Changing a nanobody against a bacterial glutathione S-transferase domain protein

The surface that the nanobody covered was made of a helix rich in glutamates, the loop just after it, a short helical turn and neighboring strands. It belonged to our target, a bacterial glutathione S-transferase domain protein. All structures here were computed, and each change in binding reflects a model's rating of the predicted interface, with nothing measured.

The target sequence: MIILHIAKRKDWEDGLEKGEYSPRSLSFEGFIHCSTAEQIINIANANFKNEKGLVLLCIDSSKVKAEIHFEKGGREYYPHIYGPLNLDAVVKTCEFEPGLDGNFSLPAGVEELVRLFK

The starting nanobody: QVQLQESGGGLVQAGGSLRLSCAASGSTSGIRRMGWYRQAPGKQRELVAHSSRRGTTIYADSVKGRFTISRDNAKNTVYLQMNSLKPEDTAVYYCNALELVGGWDIVRYWGQGTQVTVSS

In silico complex, binder last:
Amino acid sequence: MIILHIAKRKDWEDGLEKGEYSPRSLSFEGFIHCSTAEQIINIANANFKNEKGLVLLCIDSSKVKAEIHFEKGGREYYPHIYGPLNLDAVVKTCEFEPGLDGNFSLPAGVEELVRLFK
Amino acid sequence: QVQLQESGGGLVQAGGSLRLSCAASGSTSGIRRMGWYRQAPGKQRELVAHSSRRGTTIYADSVKGRFTISRDNAKNTVYLQMNSLKPEDTAVYYCNALELVGGWDIVRYWGQGTQVTVSS
């Protein structure tokens, strides 16, 4: 299935240079925060409102080398990646910018990608 | 439009060495990483070694200490020096390039593959 991650552009570019993606949450919390397509816009609007310089990573969960656990965050369960993210698992990346109201919408092609991987 | 051409594969006895080359041609300015994957019969394609343009490398655990990836950026060419070869290294070796287009889109290119066969 497709899981989604909001990355800072600099962290994503560092991962491209190193050959694996390891954001700060991996060091401090022990995992990478992900969302389903149904969850990601609410997460983006709640935690990233008006924030620029973001990249949406579309991840094929079947290709992730690290373990994935669905764990409770508030009232929902979210996919968490327990280790560095291998670049092989990233099947699409999108510019992820807020609109004029500071809120986000799902980039073009992501809904179709999610349907193809169901 | 990137084309990748592998060379240097062949038959070698266990303990021997081979050097693979991969030259990229076409519109190569957006290539961020180049390297090698391999696929043995009945197995999934797996990473062997990969290098950024600046020379930052990653290796599969199974090849660390035996294989060395290097780059010639002027020639858009990546090399894989394979030492202490084992029968388990027998596979088709594919060159791979990762391009970032327009700052956002990942595009992956693959070579045709070159056979490496390690006899015992």
């Amino acid at each position: 299935m497709i899981i989604l991650h909001i990355a800072k552009r600099k962290d994503w570019e560092d991962g491209l240079e190193k050959g694996e993606y390891s954001p700060r949450s991996l060091s401090f919390e022990g995992f990478i925060h992900c969302s389903t397509a149904e969850q990601i816009i609410n997460i983006a609007n709640a935690n990233f409102k008006n924030e620029k310089g973001l990249v949406l990573l579309c991840i094929d969960s079947s290709k992730v080398k690290a373990e994935i656990h669905f764990e409770k965050g508030g009232r929902e369960y979210y996919p968490h990646i327990y280790g560095p993210l291998n670049l092989d698992a990233v099947v699409k990346t999108c510019e992820f910018e807020p609109g004029l109201d500071g809120n986000f919408s799902l980039p073009a092609g992501v809904e179709e990608l999610v349907r193809l991987f169901k | 439009q990137v084309q990748l051409q592998e060379s240097g594969g062949g038959l070698v006895q266990a303990g021997g060495s081979l050097r693979l080359s991969c030259a990229a041609s076409g519109s190569t300015s957006g290539i961020r990483r180049m390297g090698w994957y391999r696929q043995a019969p009945g197995k999934q394609r797996e990473l062997v070694a990969h290098s950024s343009r600046r020379g930052t490398t990653i290796y599969a655990d199974s090849v660390k200490g035996r294989f060395t990836i290097s780059r010639d950026n002027a020639k858009n060419t990546v090399y894989l020096q394979m030492n202490s070869l084992k029968p388990e290294d027998t596979a088709v070796y594919y060159c791979n390039a990762l391009e970032l287009v327009g700052g956002w889109d990942i595009v992956r290119y693959w070579g045709q593959g070159t056979q490496v066969t390690v006899s015992s």

Numbering runs sequentially along each chain, without an antibody scheme. Each design was made from the parent, meaning the best design so far, and compared with it. Changed residues always belong to the nanobody, and the residues they touch belong to the target.

1. We began in CDR3 with Gly103 to Pro. The glycine's backbone had made a hydrogen bond to the target's Arg9. Predicted affinity fell sharply, and the change was dropped. The model could no longer place the nanobody reliably, perhaps because proline's ring restricted a backbone that needed glycine's freedom.

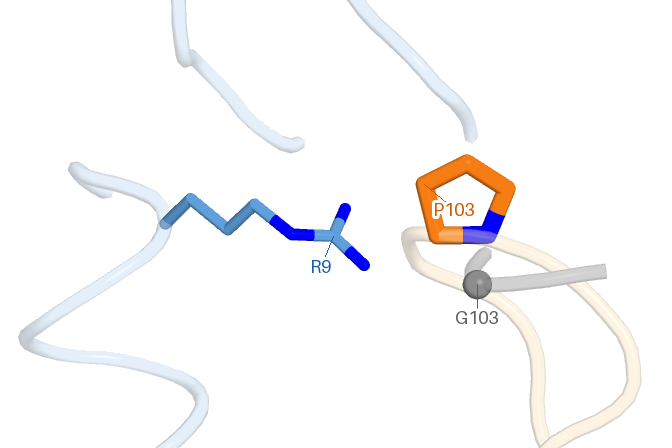
Gly103 to Pro, overlaid on the parent's pose near Arg9, with the old side chain gray, the new one orange and target residues blue. Throughout, dashed lines are the polar contacts of just the one model drawn; the text goes by what most predictions agree on, which may be fewer bonds.

2. Arg33 to Tyr changed a CDR1 residue that hydrogen-bonded to the target's backbone at Leu16 and Glu17 and rested on Gly19. This was computed to be very unfavorable, and the parent stayed. No convincing complex emerged. Arginine can donate hydrogen bonds to several carbonyls at once, which tyrosine's single hydroxyl probably could not match.

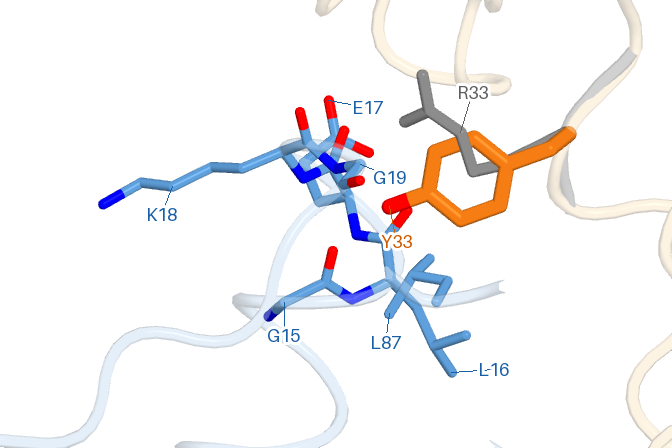
Arg33 to Tyr, overlaid on the parent's pose beside the target's Leu16, Glu17 and Gly19.

3. Next came Ile106 to Leu, where the CDR3 isoleucine lay against the target's Trp12 and Thr93. Predicted affinity rose, and this design became the parent. Leucine kept both contacts and added a hydrogen bond from its backbone to Thr93. Moving the side chain's branch point outward may have let the main chain settle closer.

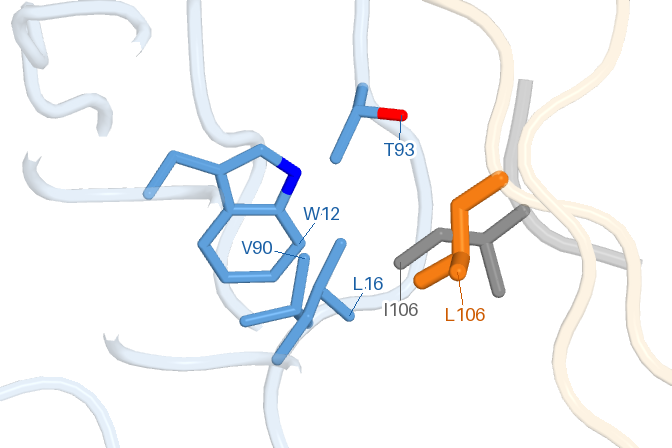
Ile106 to Leu among the target's Trp12, Leu16, Val90 and Thr93.

4. This design combined Ser52 to Tyr, Asp105 to Leu and Arg108 to Phe. The serine had hydrogen-bonded to the target's Glu17, the aspartate had grazed Thr93 and Cys94, and the arginine had bonded to the backbone of Leu87 and Val90. The set was computed to be highly unfavorable and was discarded. The binding mode became uncertain, plausibly because two polar anchors were replaced together.

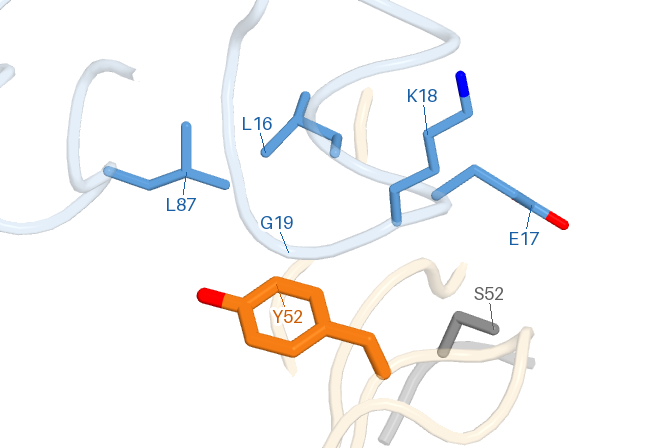
Ser52 to Tyr near the target's Leu16, Glu17, Lys18 and Gly19.

5. Arg32 to Ser, Arg33 to Lys and Ser52 to Arg all faced the target's helix. Arg32 had brushed Glu13 and Leu16, Arg33 had held the backbone of Leu16 and Glu17, and Ser52 had bonded to Glu17. Predicted affinity fell steeply, so none was kept. Without a dependable pose, and with three changes at once, the loss could not be assigned to any one.

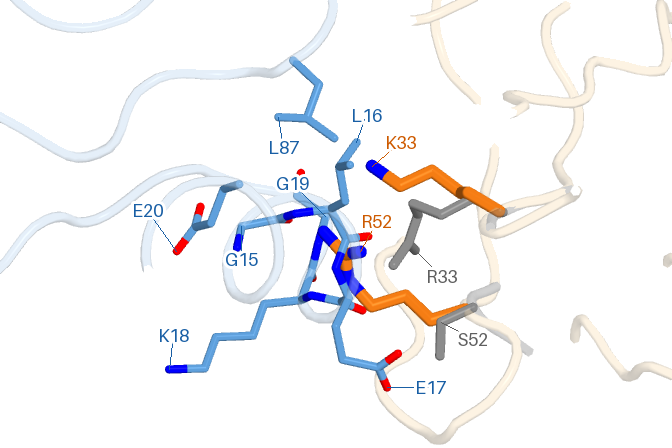
Ser52 to Arg and Arg33 to Lys, overlaid on the parent's pose along the target's Gly15 to Glu20.

6. Asp105 to Glu lengthened a side chain that only skimmed the target's Thr93 and Cys94. The change was computed to be favorable and was carried forward. Glutamate itself still only skimmed Thr93. Elsewhere, the nanobody's Leu100 gained packing on Glu13 and Trp104 gained a backbone hydrogen bond to Trp12, while Thr56 lost its packing on Glu17 and Leu106 its packing on Thr93. The benefit may have come indirectly, from a reseating of CDR3.

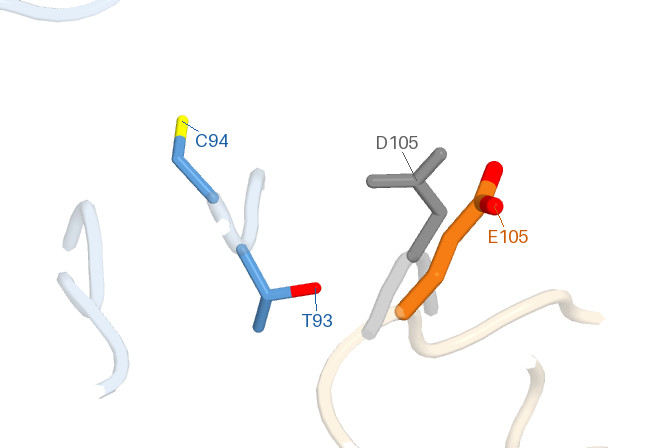
Asp105 to Glu beside the target's Thr93 and Cys94.

7. With Trp104 to Tyr, we came to a residue that spread over the target's Val55, Thr93, Cys94 and Glu95 and made backbone hydrogen bonds to Trp12 and Thr93. There was a large fall in predicted affinity, and tryptophan stayed. The model found no trustworthy arrangement, suggesting that a single ring was a poor substitute for the broad indole.

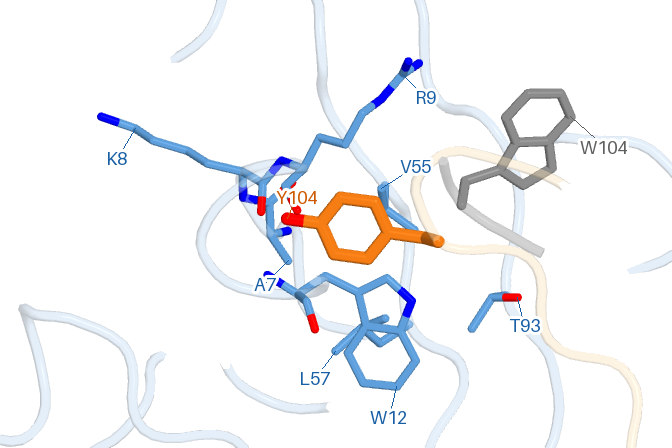
Trp104 to Tyr, overlaid on the parent's pose among the target's Arg9, Trp12, Val55 and Thr93.

8. Gly102 to Tyr put a ring where glycine had scarcely reached the target's Arg9. Predicted affinity was essentially unchanged, and the parent was retained. Tyrosine made the same marginal contact, so this position apparently had room for bulk but little to gain from it.

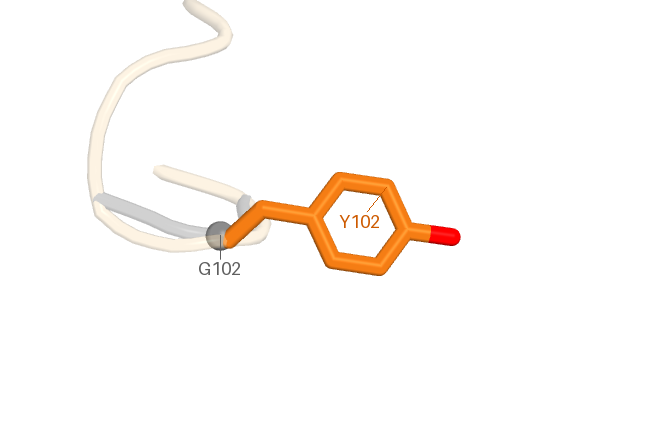
Gly102 to Tyr, with no target residue close enough to be drawn.

9. Leu98 to Phe enlarged a CDR3 residue in light contact with the target's Leu16 and Leu87. It was computed to be strongly unfavorable and was set aside. Phenylalanine did pack against Leu87, but the nanobody's Leu100 lost its contact with Glu13, and Trp104 its bond to Trp12. The ring may have gained one contact by displacing the rest of the loop.

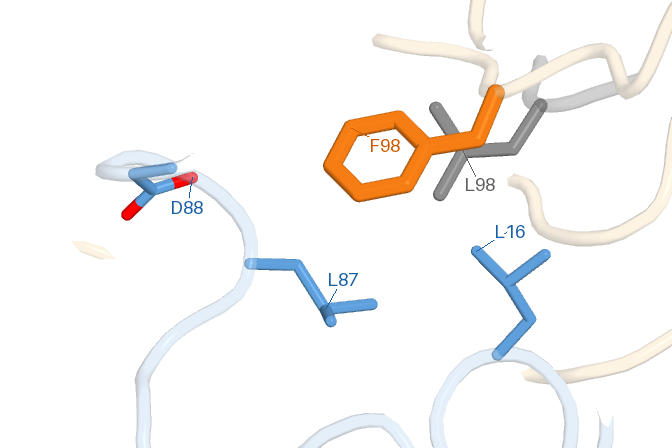
Leu98 to Phe near the target's Leu16, Leu87 and Asp88.

10. Ile58 to Thr, Gly103 to Thr and Leu106 to Tyr came together. Ile58 had covered the target's Gly19, Gly103 had lightly touched Arg9, Trp12, Glu13 and Val55, and Leu106 had lain on Trp12 and bonded to Thr93. Predicted affinity fell a long way, and the parent stood. The nanobody adopted a different pose, with Tyr106 against His69 and paired backbone to backbone with Phe70. Neither threonine held a lasting contact, so the original fit seemed to have been lost.

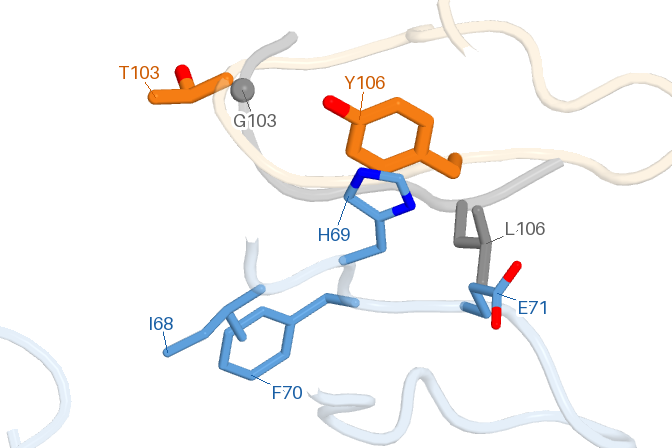
Leu106 to Tyr and Gly103 to Thr, with the parent overlaid on this design's pose near the target's Ile68, His69, Phe70 and Glu71.

11. Gly103 to Ala added just a methyl group where glycine skirted the target's Arg9, Trp12, Glu13 and Val55. The change was computed to be very unfavorable and was not kept. Alanine found no stable contact, and the pose shifted. The nanobody lost its hydrogen bonds from Tyr37 to Asp88 and from Trp104 to Trp12, along with Leu100's packing on Glu13. Either the space or the backbone shape here probably called for glycine.

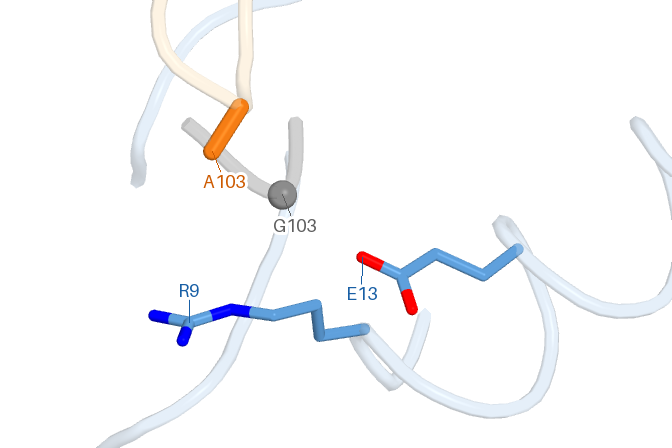
Gly103 to Ala beside the target's Arg9 and Glu13.

12. Glu105 to Trp replaced a residue with only a glancing contact to the target's Thr93. Predicted affinity fell heavily, so glutamate remained. The new ring hardly engaged Thr93 and Cys94. The nanobody's Trp104 gained packing on Arg9 but lost Cys94 and its bond to Trp12, and Leu100 came off Glu13. Again, position 105 appeared to act through its neighbors.

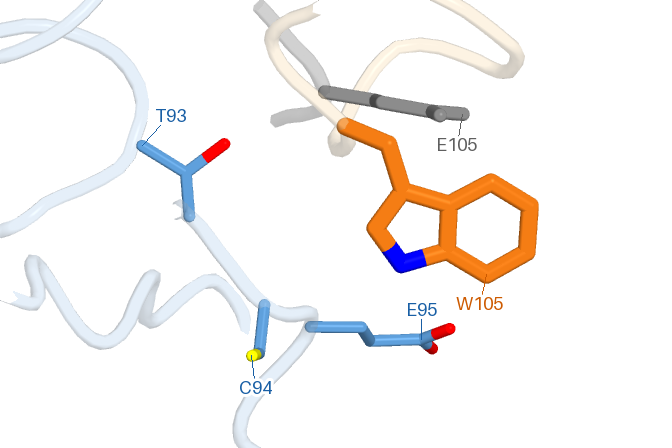
Glu105 to Trp beside the target's Thr93, Cys94 and Glu95.

13. In CDR2, Ile58 to Phe changed the side chain resting on the target's Gly19. This was computed to be unfavorable, and the parent stayed. Phenylalanine only grazed Lys18, Gly19 and Glu20, as though a flat ring fitted this loop less snugly than a branched aliphatic group.

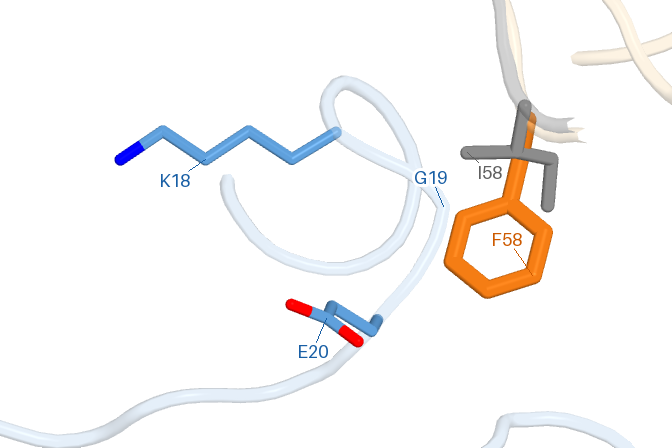
Ile58 to Phe near the target's Lys18, Gly19 and Glu20.

14. Arg33 to Leu returned to the residue that bonded to the target's backbone at Leu16 and Glu17 and lay against Leu16 and Gly19. Down went predicted affinity, by a wide margin, and arginine was retained. The model gave no reliable placement. Leucine's side chain cannot donate hydrogen bonds, which supported the idea that arginine's polar tip mattered.

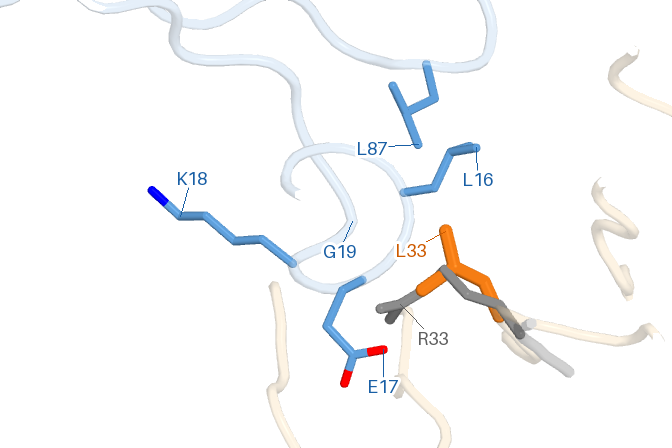
Arg33 to Leu near the target's Leu16, Glu17, Gly19 and Leu87.

15. Leu100 to Glu altered a side chain packed against the target's Glu13 and Leu16. It was computed to be highly unfavorable and was dropped. The new carboxylate sat close to Glu13, so repulsion was a likely cause. A few contacts formed elsewhere, but the nanobody's Arg33 lost packing on Leu16, and Trp104 lost both Val55 and its bond to Trp12.

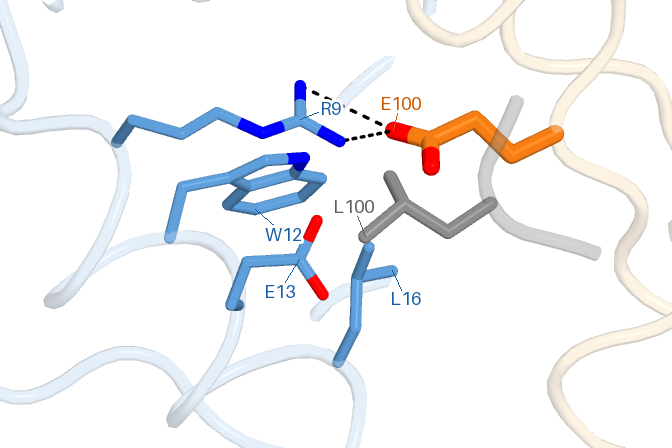
Leu100 to Glu among the target's Arg9, Trp12, Glu13 and Leu16.

16. Gly102 to Asp, Gly103 to Asp and Trp104 to Asn rewrote the tip of CDR3. Both glycines had been at the fringe of the target's Arg9, and the tryptophan had covered Val55 and Thr93 through Glu95. Predicted affinity fell, and the set was left behind. Neither aspartate held a contact, while Asn104 hydrogen-bonded to Arg9 and kept the backbone bond to Thr93. The nanobody's Leu106 gained packing on Val90 and Thr93. These contacts may have partly offset the missing indole, though why this cost less than single changes at 103 or 104 remained unclear.

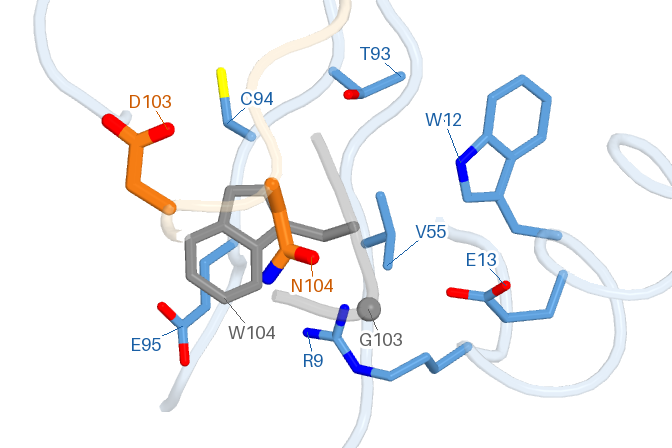
Trp104 to Asn and Gly103 to Asp near the target's Arg9, Trp12, Val55 and Thr93.

17. Arg54 to Glu, Thr56 to Asn and Ile58 to Leu all lay in CDR2. Arg54 had leaned on the target's Glu17, Thr56 had hydrogen-bonded to Glu17 and touched Lys18, and Ile58 had covered Gly19. Together they were computed to be favorable, and all three entered the parent. Glu54 still packed on Glu17, Asn56 both bonded to it and packed on it, and Leu58 stayed on Gly19. No single change could be credited, and the contacts did not explain why an acid was accepted beside Glu17.

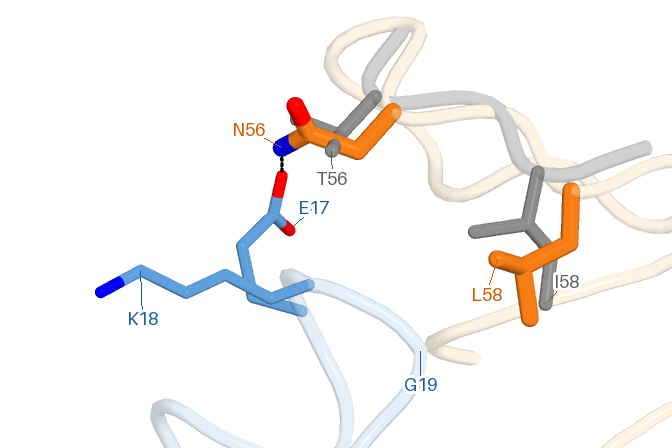
Thr56 to Asn and Ile58 to Leu beside the target's Glu17, Lys18 and Gly19.

18. Leu58 to Thr, Leu100 to Tyr and Gly103 to Gln were made together. The leucines had packed on the target's Gly19 and on Glu13 and Leu16, respectively, and the glycine had brushed Arg9, Trp12 and Val55. Predicted affinity fell drastically, leaving the parent in place. No credible pose remained. Losing Gly103 might have been enough, but the changes could not be separated.

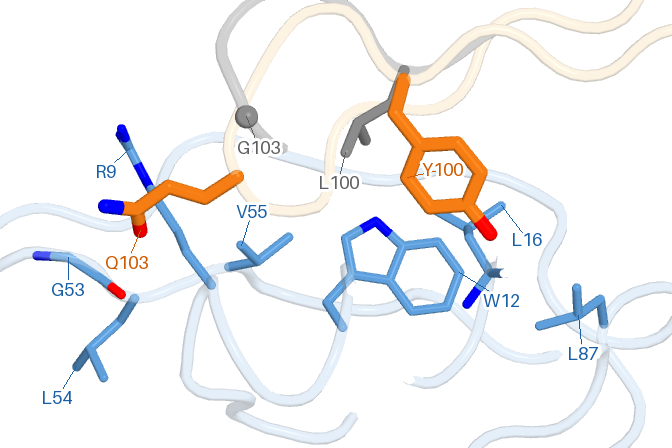
Leu100 to Tyr and Gly103 to Gln, overlaid on the parent's pose near the target's Arg9, Trp12, Leu16 and Val55.

19. Arg108 to Tyr changed the residue that hydrogen-bonded to the target's backbone at Leu87 and Val90. The change was computed to be strongly unfavorable and was not adopted. Tyrosine kept the bond to Leu87 alone, and the nanobody's Trp104 lost its bond to Trp12. One hydroxyl apparently could not bridge the two sites as arginine had.

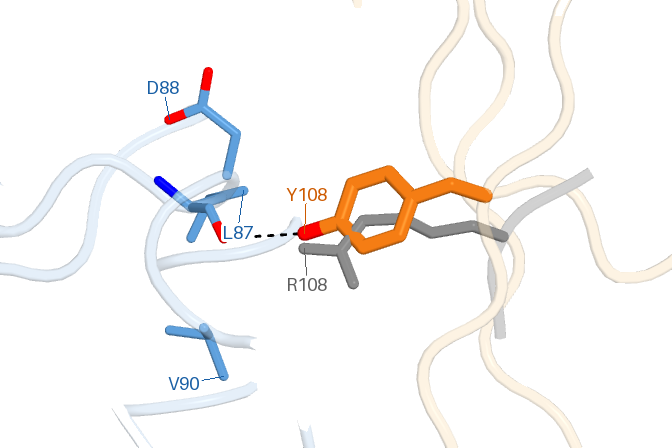
Arg108 to Tyr beside the target's Leu87, Asp88 and Val90.

The best overall was design 17, which carried Arg54 to Glu, Thr56 to Asn, Ile58 to Leu, Asp105 to Glu and Ile106 to Leu. Its predicted affinity was far above that of the start, and its interface was modelled with confidence.

Its sequence: QVQLQESGGGLVQAGGSLRLSCAASGSTSGIRRMGWYRQAPGKQRELVAHSSREGNTLYADSVKGRFTISRDNAKNTVYLQMNSLKPEDTAVYYCNALELVGGWELVRYWGQGTQVTVSS

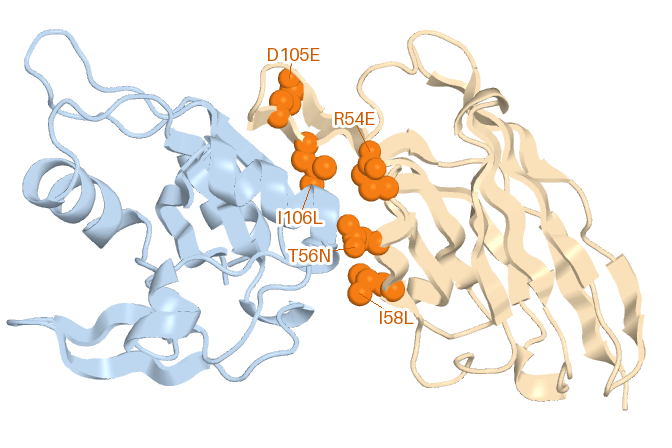
The whole final complex, with the target pale blue, the nanobody pale orange and side chains that differ from the start as orange spheres.

So what did this target want? The predictions favored arginines at nanobody positions 33 and 108, each bonding to two points on the target's backbone. In CDR3 they favored Trp104 across the target's strands, glycine at 103, leucines at 98, 100 and 106, and glutamate at 105. In CDR2 they favored small polar residues at 52 and 56 facing the target's Glu17 and an aliphatic residue at 58 over Gly19, with Glu54, Asn56 and Leu58 supported only as a group. The nanobody's Arg32 formed a salt bridge with Glu13 and its Tyr37 bonded to Asp88, though neither was tested alone.

The predictions argued against replacing the arginines at 33 and 108, giving position 103 a side chain, placing an acid at 100 beside the target's Glu13, or putting aromatic rings at 58, 98 or 105. They favored modest changes in shape around the existing anchors.